# Side-chain swaps in a minibinder against a limonene-1,2-epoxide hydrolase domain-containing protein

Target sequence: MSPRLIIEAFLDAWNENDVDRIHSFMSEDIAYHNIPMEPIHGRSAARAFAEAFGVGTTMKAEWELVHIAEQGDIVMTERIDSFIDPNGNRVTVPIMGVFRIRDGLISEWRDYFDLATFERQLATIKSAEPRAAGNAR

Starting minibinder: MSEEDKEQLKRNAEVLARAAKDGDEKLLELYEYIVENLDELADELGFLKLAFIIAKLVIKAMKEARKR

Predicted starting complex, target first:
């Protein structure tokens, strides 16, 4: 399977919210870096981060692939990534991603995006979020 | 946030406890505080922001565990 096809299937796994399948694409020693944040080393750490955020349980990913390009073992993607919580609140972030494929697995993944854009959306959601009756104590 | 959502958020937060268990007492205290105060924190911060904070603490815990 070409590097491009591997990344397309990886993005499909995200859009299915299948946390096991998502991490099956990663090498054990993956270098995973959301560039504005601390780098994550290893598949187990990448999975811990995703599970804590609720991937596969409370968080739904809706990631749009806009453009994709392959150069050797490198795949580059332009995406619009949305994350939806159980209440239907949504954060949407434009992302440029770079992947390296080695032995049919993702060995490097860097996502370039504006963290301030993400954080401003979180603040807006809080101020506009309808309160459930149970939260009002 | 429904009771089911709260329980799942608590289960997701257990990742932090596991990542911190072998010697990051401060992160374990943060985990306990989050779980004990989940309703108030979710009401104050919203679900998405609380989940994101927990996930960032997991990165910190995993980074500290690697240094050991």
């Amino acid at each position: 399977m070409s590097p491009r096809l591997i990344i397309e299937a990886f993005l499909d796994a995200w859009n299915e919210n299948d946390v096991d399948r998502i991490h099956s694409f990663m090498s054990e020693d993956i270098a995973y870096h959301n560039i504005p944040m601390e780098p994550i080393h290893g598949r187990s750490a990448a999975r811990a981060f995703a599970e804590a955020f609720g991937v596969g349980t409370t968080m739904k990913a809706e990631w749009e692939l806009v453009h994709i390009a392959e150069q050797g073992d490198i795949v580059m993607t332009e995406r619009i990534d949305s994350f939806i919580d159980p209440n239907g609140n949504r954060v949407t972030v434009p992302i440029m991603g770079v992947f390296r494929i080695r032995d049919g697995l993702i060995s490097e993944w860097r996502d370039y995006f504006d963290l301030a854009t993400f954080e401003r959306q979180l603040a807006t959601i809080k101020s506009a979020e309808p309160r459930a009756a149970g939260n009002a104590r | 946030m429904s009771e089911e959502d709260k329980e799942q958020l608590k289960r997701n937060a257990e990742v932090l406890a596991r990542a911190a268990k072998d010697g990051d007492e401060k992160l374990l205290e943060l985990y306990e505080y989050i779980v004990e105060n989940l309703d108030e924190l979710a009401d104050e911060l919203g679900f998405l922001k609380l989940a994101f904070i927990i996930a960032k603490l997991v990165i910190k815990a995993m980074k500290e565990a690697r240094k050991r």

Nothing was measured at the bench; all structures and effects on binding were computed.

## Round 1: I59R

What I59R did to predicted binding, relative to the starting design, was reduce it sharply. I59, on the binder's third helix, had rested against target E38, I40 and F49. The arginine kept I40 and F49, reached target M37 and hydrogen-bonded to the backbone of E38, while binder K63 settled against E38. Burying a charge among greasy side chains can be costly, but the contacts alone did not explain so large a drop. The starting design remained the incumbent, the best so far.

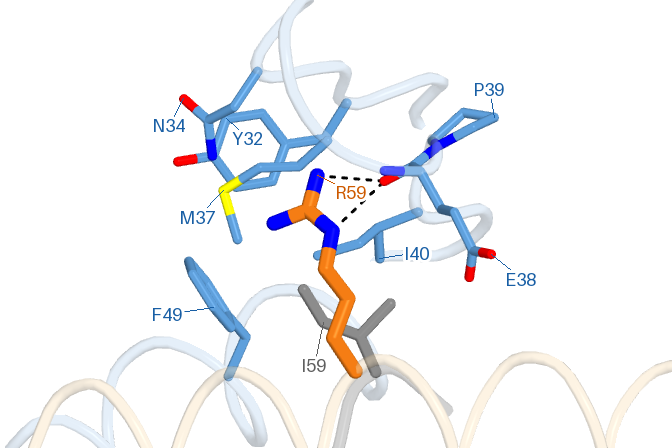
I59R, with the old side chain in gray, the new one in orange, and target residues including M37, E38, I40 and F49 in blue. Dashes in these pictures mark polar contacts in a single prediction; the text goes by what most predictions agree on, which may be fewer bonds.

## Round 2: M1Q

With M1Q, predicted binding stayed put. The methionine at the binder's N-terminus had only grazed target N87, and the glutamine found no lasting partner. A loose chain end probably contributed little with either side chain, and the swap was not kept.

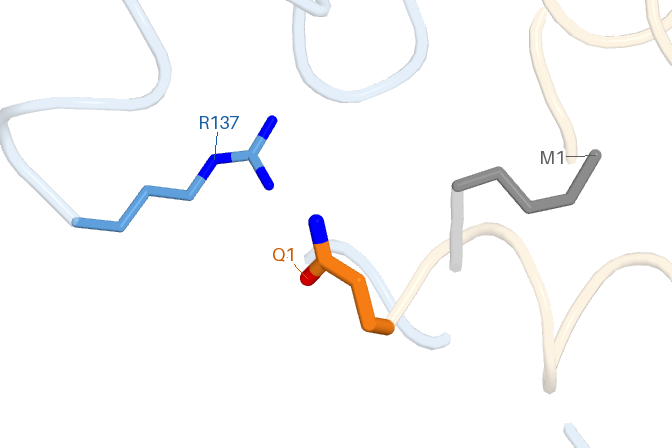
M1Q, with the old binder superposed on the new pose and target R137 drawn.

## Round 3: A51V

The binder carrying A51V fell far short of the incumbent in predicted binding. A51, on helix 3, had sat against target F53. Valine kept that contact and added target M59, but binder L48 came away from target F53 and N89, and the hydrogen bond to target T57 passed from binder N12 to Q8. The branched side chain seemed to need more room than the site offered, displacing its neighbors. Alanine stayed.

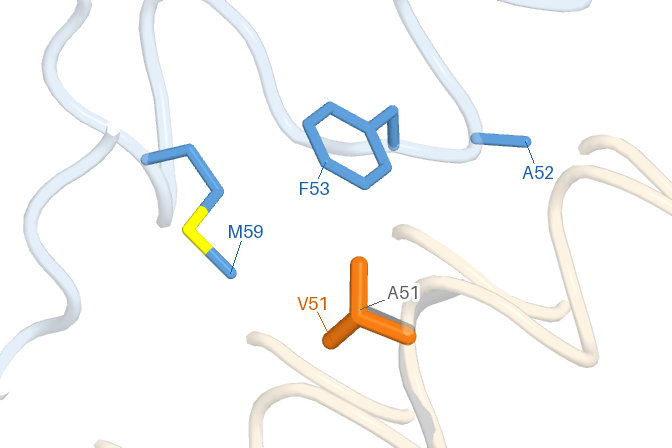
A51V beside target A52, F53 and M59.

## Round 4: A51S

What A51S did to predicted binding was improve it. Serine lay against target F53 just as alanine had, and no contacts changed elsewhere, so the gain had no obvious structural cause. Serine adds only a hydroxyl, which may have let it fit where valine's fork did not. This variant became the incumbent, and S51 was carried forward.

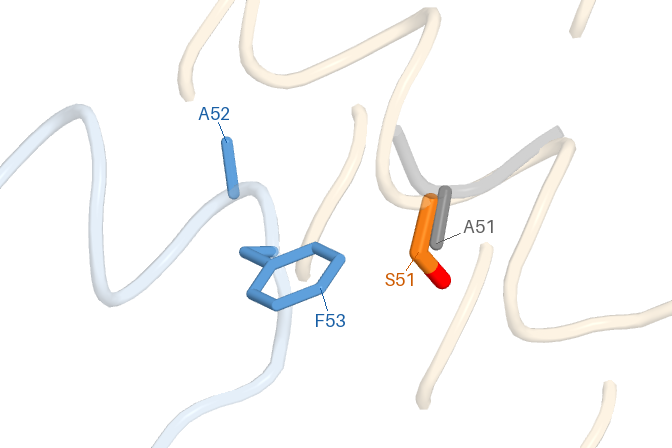
A51S beside target A52 and F53.

## Round 5: K49G

With K49G, modelled binding held roughly level. The lysine, on binder helix 3, had leaned on target L122, which glycine scarcely reached. Glycine also tends to loosen a helix, yet neither change registered, suggesting that this side chain bore little of the load. The incumbent kept K49.

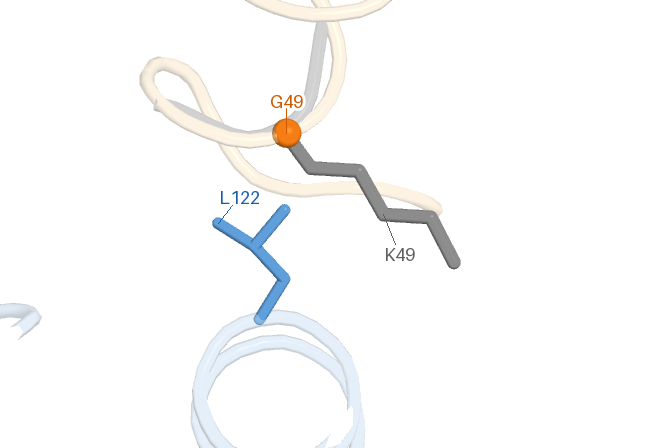
K49G next to target L122.

## Round 6: V58E

The V58E binder was predicted to bind far less well than the incumbent. V58, on helix 3, had covered target A48 and A52. Glutamate held only A48, and binder V15 lost A52 as well. These alanines make a small nonpolar patch on a target helix, which probably offered a carboxylate nothing in return for the water it shed. The swap was dropped.

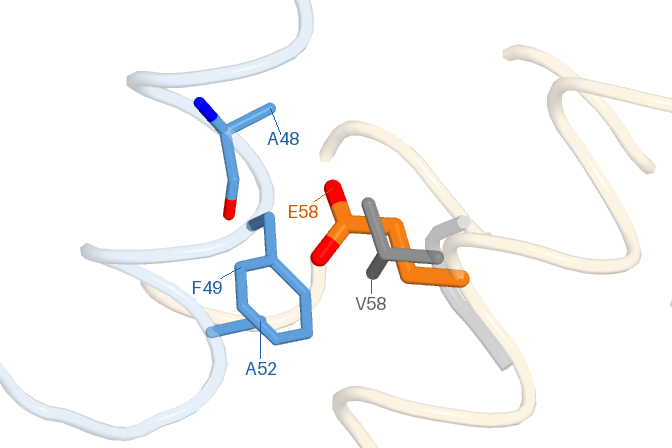
V58E facing target A48, F49 and A52.

## Round 7: F47R

The effect of F47R was a steep fall in predicted binding. In the incumbent, this helix 3 phenylalanine lay against P86 in a target loop. Arginine still met P86 and also reached target T58, but binder L48 lost target F53. Aromatic rings pair well with proline, and a flexible, charged chain may have been both a poorer partner and a poorer brace for L48. F47 was retained.

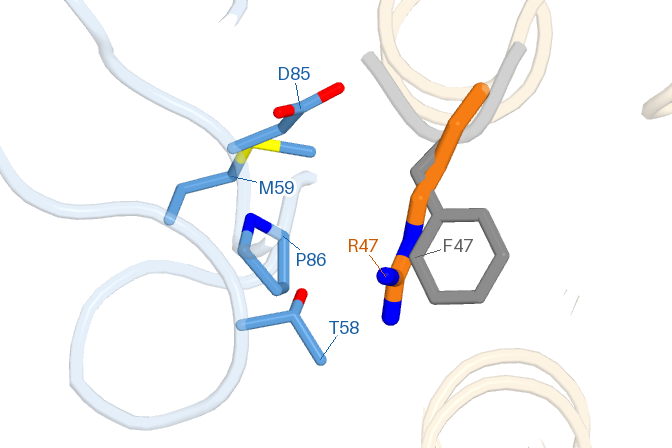
F47R among target T58, M59, D85 and P86.

## Round 8: F52V

Computed binding hardly moved with F52V. The phenylalanine, on binder helix 3, had spanned target M37, F53, L115, F118 and L122, and valine kept F53, F118 and L122. Binder E44 also lost its backbone hydrogen bond to target K126, and binder A55 lost target A52. A smaller hydrophobic group apparently covered enough of this patch, but with nothing gained, F52 stayed.

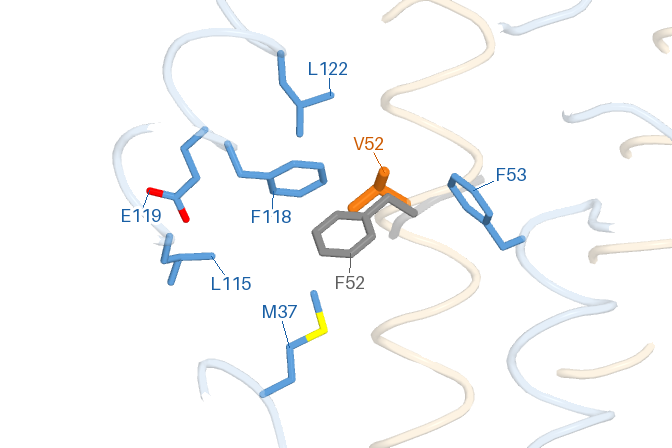
F52V with target M37, F53, L115, F118, E119 and L122.

## Round 9: S51W

The binder with S51W badly underperformed the incumbent in predicted binding. Serine had fitted against target F53, whereas the tryptophan variant could not be placed reliably on the target, leaving no new contacts to interpret. Taken with valine's result at the same helix 3 position, this suggested a space too tight for bulky side chains. S51 remained.

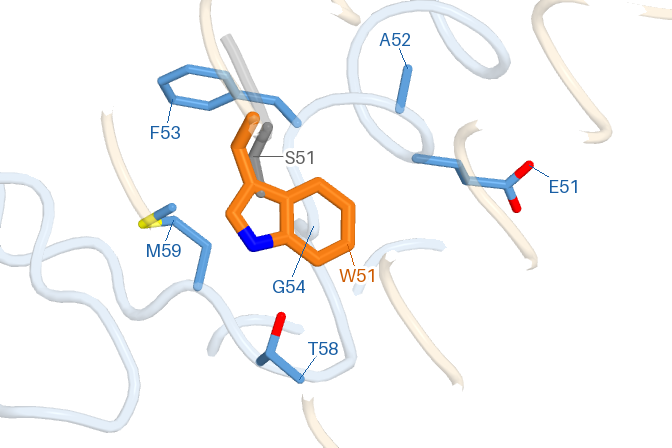
S51W with nearby target residues including A52, F53, G54 and M59.

## Round 10: I59R with S51 in place

What I59R did to predicted binding this time was essentially nothing. Isoleucine had contacted target I40 and F49. Arginine kept both, added target M37, and hydrogen-bonded to target N34 and the backbone of E38.

The bond to N34 had been absent in round 1 and may have helped offset the cost of burying the charge. Since the binders differed only at position 51, though, the disagreement was also a reason to be wary of any single prediction. The incumbent kept I59.

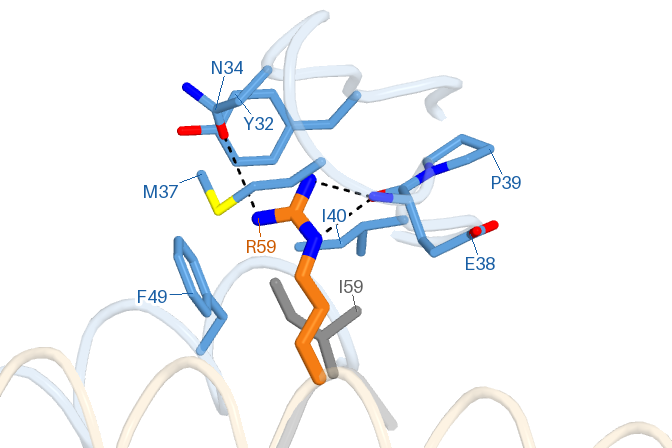
I59R in the S51 binder, with target residues including N34, M37, E38, I40 and F49.

## Round 11: L9I

With L9I, predicted binding went down. L9, on binder helix 1, had made no persistent contact with the target. Isoleucine just brushed target T58, while binder V15 slipped off target A52. Branching close to the backbone may have shifted the way helix 1 sat, although the contacts gave only thin evidence for that. The swap was discarded.

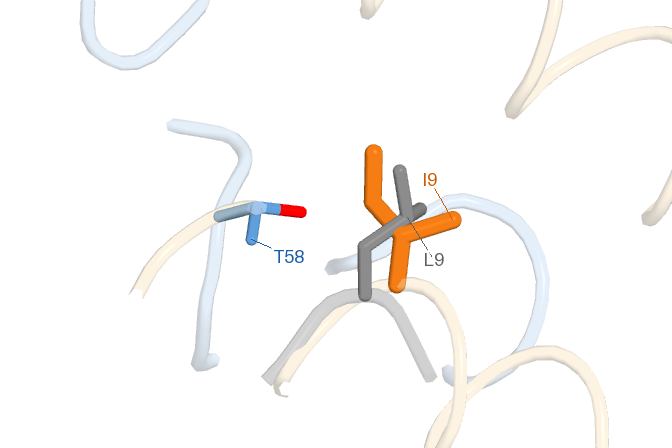
L9I near target T58.

## Round 12: A55V

The binder carrying A55V trailed the incumbent in modelled binding. In the middle of helix 3, valine touched the same target residues as alanine had: F49, A52 and F53. Around it, however, binder L48, K56 and V58 lost target F53, M37 and A48, respectively. The extra methyl groups probably acted as a wedge where the two proteins came close together. A55 was kept.

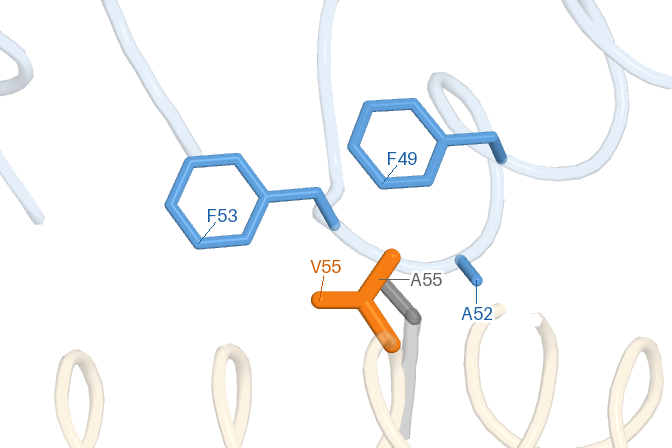
A55V against target F49, A52 and F53.

## Round 13: V15N

What V15N did was cut predicted binding severely. From binder helix 1, valine had rested on target A48 and A52. Asparagine only skimmed those residues and target E51, and the backbone hydrogen bond between binder E44 and target K126 disappeared. As with V58E, a polar group appeared to be a poor cover for the alanine patch. The incumbent was unchanged.

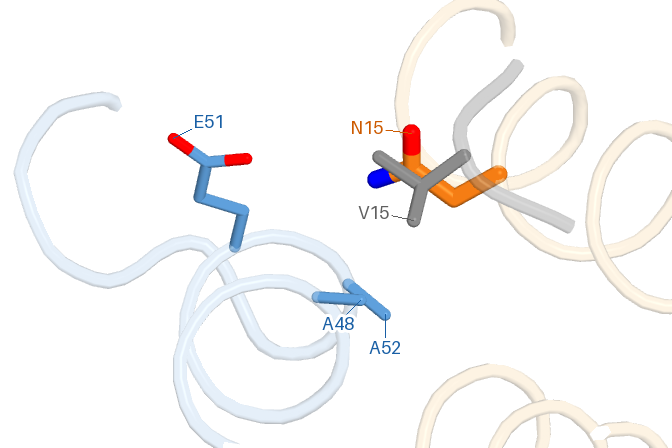
V15N facing target A48, E51 and A52.

## Round 14: N12Q

With N12Q, predicted binding went up. The asparagine on binder helix 1 had touched target A52 and hydrogen-bonded to target T57 and T58. Glutamine, a methylene longer, bonded instead to the backbone of A52 and lay against both A52 and target G54.

Elsewhere, binder L48 gained a backbone hydrogen bond to target D85 and a contact with target R90. A backbone bond from binder D43 to target S127 replaced the one from binder E44 to target K126. The longer reach may have let the amide find a partner while the rest of the binder seated more comfortably. Q12 joined S51 in the new incumbent.

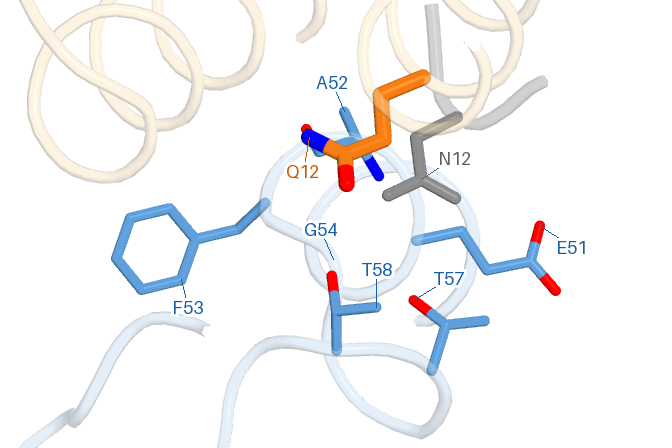
N12Q with target residues including A52, G54, T57 and T58.

## Round 15: F52Y

The F52Y binder roughly matched the new incumbent in predicted binding. Tyrosine kept target F118 and L122 and hydrogen-bonded to target E119, but gave up M37, F53 and L115. Binder Q12 and E44 gained hydrogen bonds to target T58 and S127, while binder F47 lost target M59 and binder L48 lost target F53 and its bond to D85. Polar gains seemed to cancel the lost packing, and the swap was not adopted.

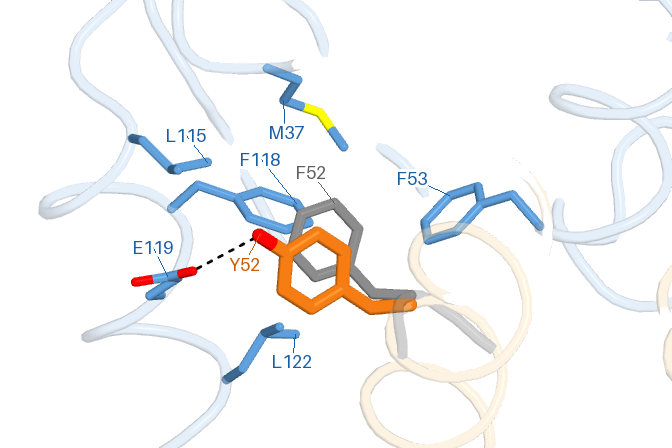
F52Y among target M37, F53, L115, F118, E119 and L122.

## Round 16: L48F

L48F made essentially no difference to computed binding. The leucine, on binder helix 3, had occupied a broad pocket that included target F53, M59, V91, L122 and I125. Phenylalanine also reached target F83 and F118, but lost N89, R90 and the backbone bond to D85. Binder F47 gained target T58, and binder K49 left L122. The pocket seemed to accept either large hydrophobic side chain, and L48 stayed.

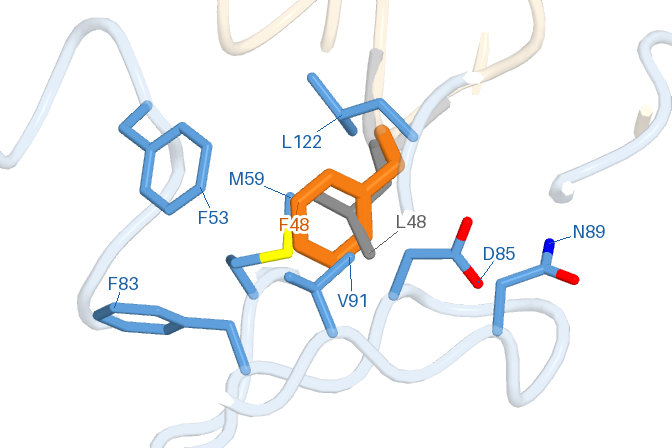
L48F surrounded by target residues including F53, M59, F83, V91 and L122.

## Round 17: M62L

With M62L, predicted binding stayed about where it was. Both side chains lay against target A45 from the far end of binder helix 3, and the only loss was between binder L48 and target I125. Either nonpolar residue apparently served at this edge of the interface, so M62 was retained.

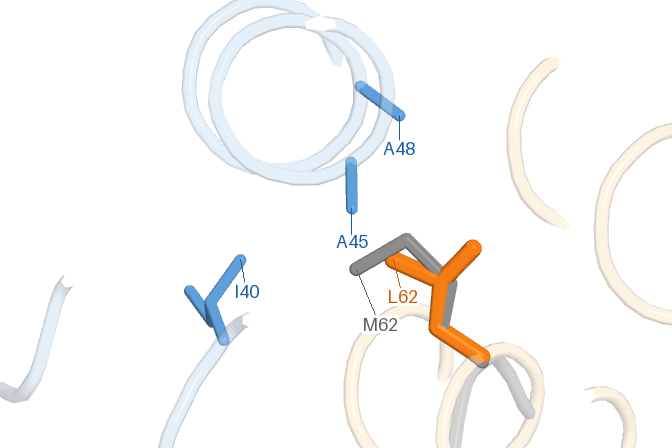
M62L near target I40, A45 and A48.

## The design with N12Q and A51S

The best design overall was the incumbent from round 14, carrying N12Q and A51S. It was predicted to bind better than the starting design, and its interface was modelled with confidence.

Final sequence: MSEEDKEQLKRQAEVLARAAKDGDEKLLELYEYIVENLDELADELGFLKLSFIIAKLVIKAMKEARKR

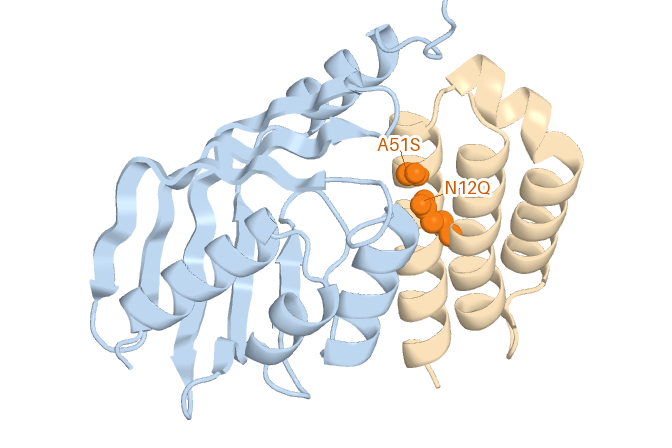
The final complex, with the target in pale blue, the binder in pale orange, and the side chains changed by N12Q and A51S as orange spheres.

## What the predictions favored against this target

The predictions favored a largely hydrophobic face on binder helix 3, laid across target F49 and F53 and supported by helix 1. Large nonpolar side chains suited one end: phenylalanine at binder position 47 against target P86, and leucine or phenylalanine at 48 in the neighboring pocket. Binder position 52 was more permissive, taking phenylalanine, valine or tyrosine, and the swaps at 1, 49 and 62 made little difference.

Close to target F53, the preference was for small residues, with serine best among those tried at binder position 51 and alanine ahead of valine at 55. The target's A48 and A52 patch favored nonpolar cover from binder V15 and V58. Beside it, glutamine at binder position 12, hydrogen-bonded to the target backbone, did better than asparagine.

The predictions argued against bulk at binder positions 51 and 55, polar or charged groups at 15 and 58, arginine at 47 and isoleucine at 9. At 59, isoleucine against target I40 and F49 was the safer choice, since arginine at best broke even despite its added hydrogen bonds.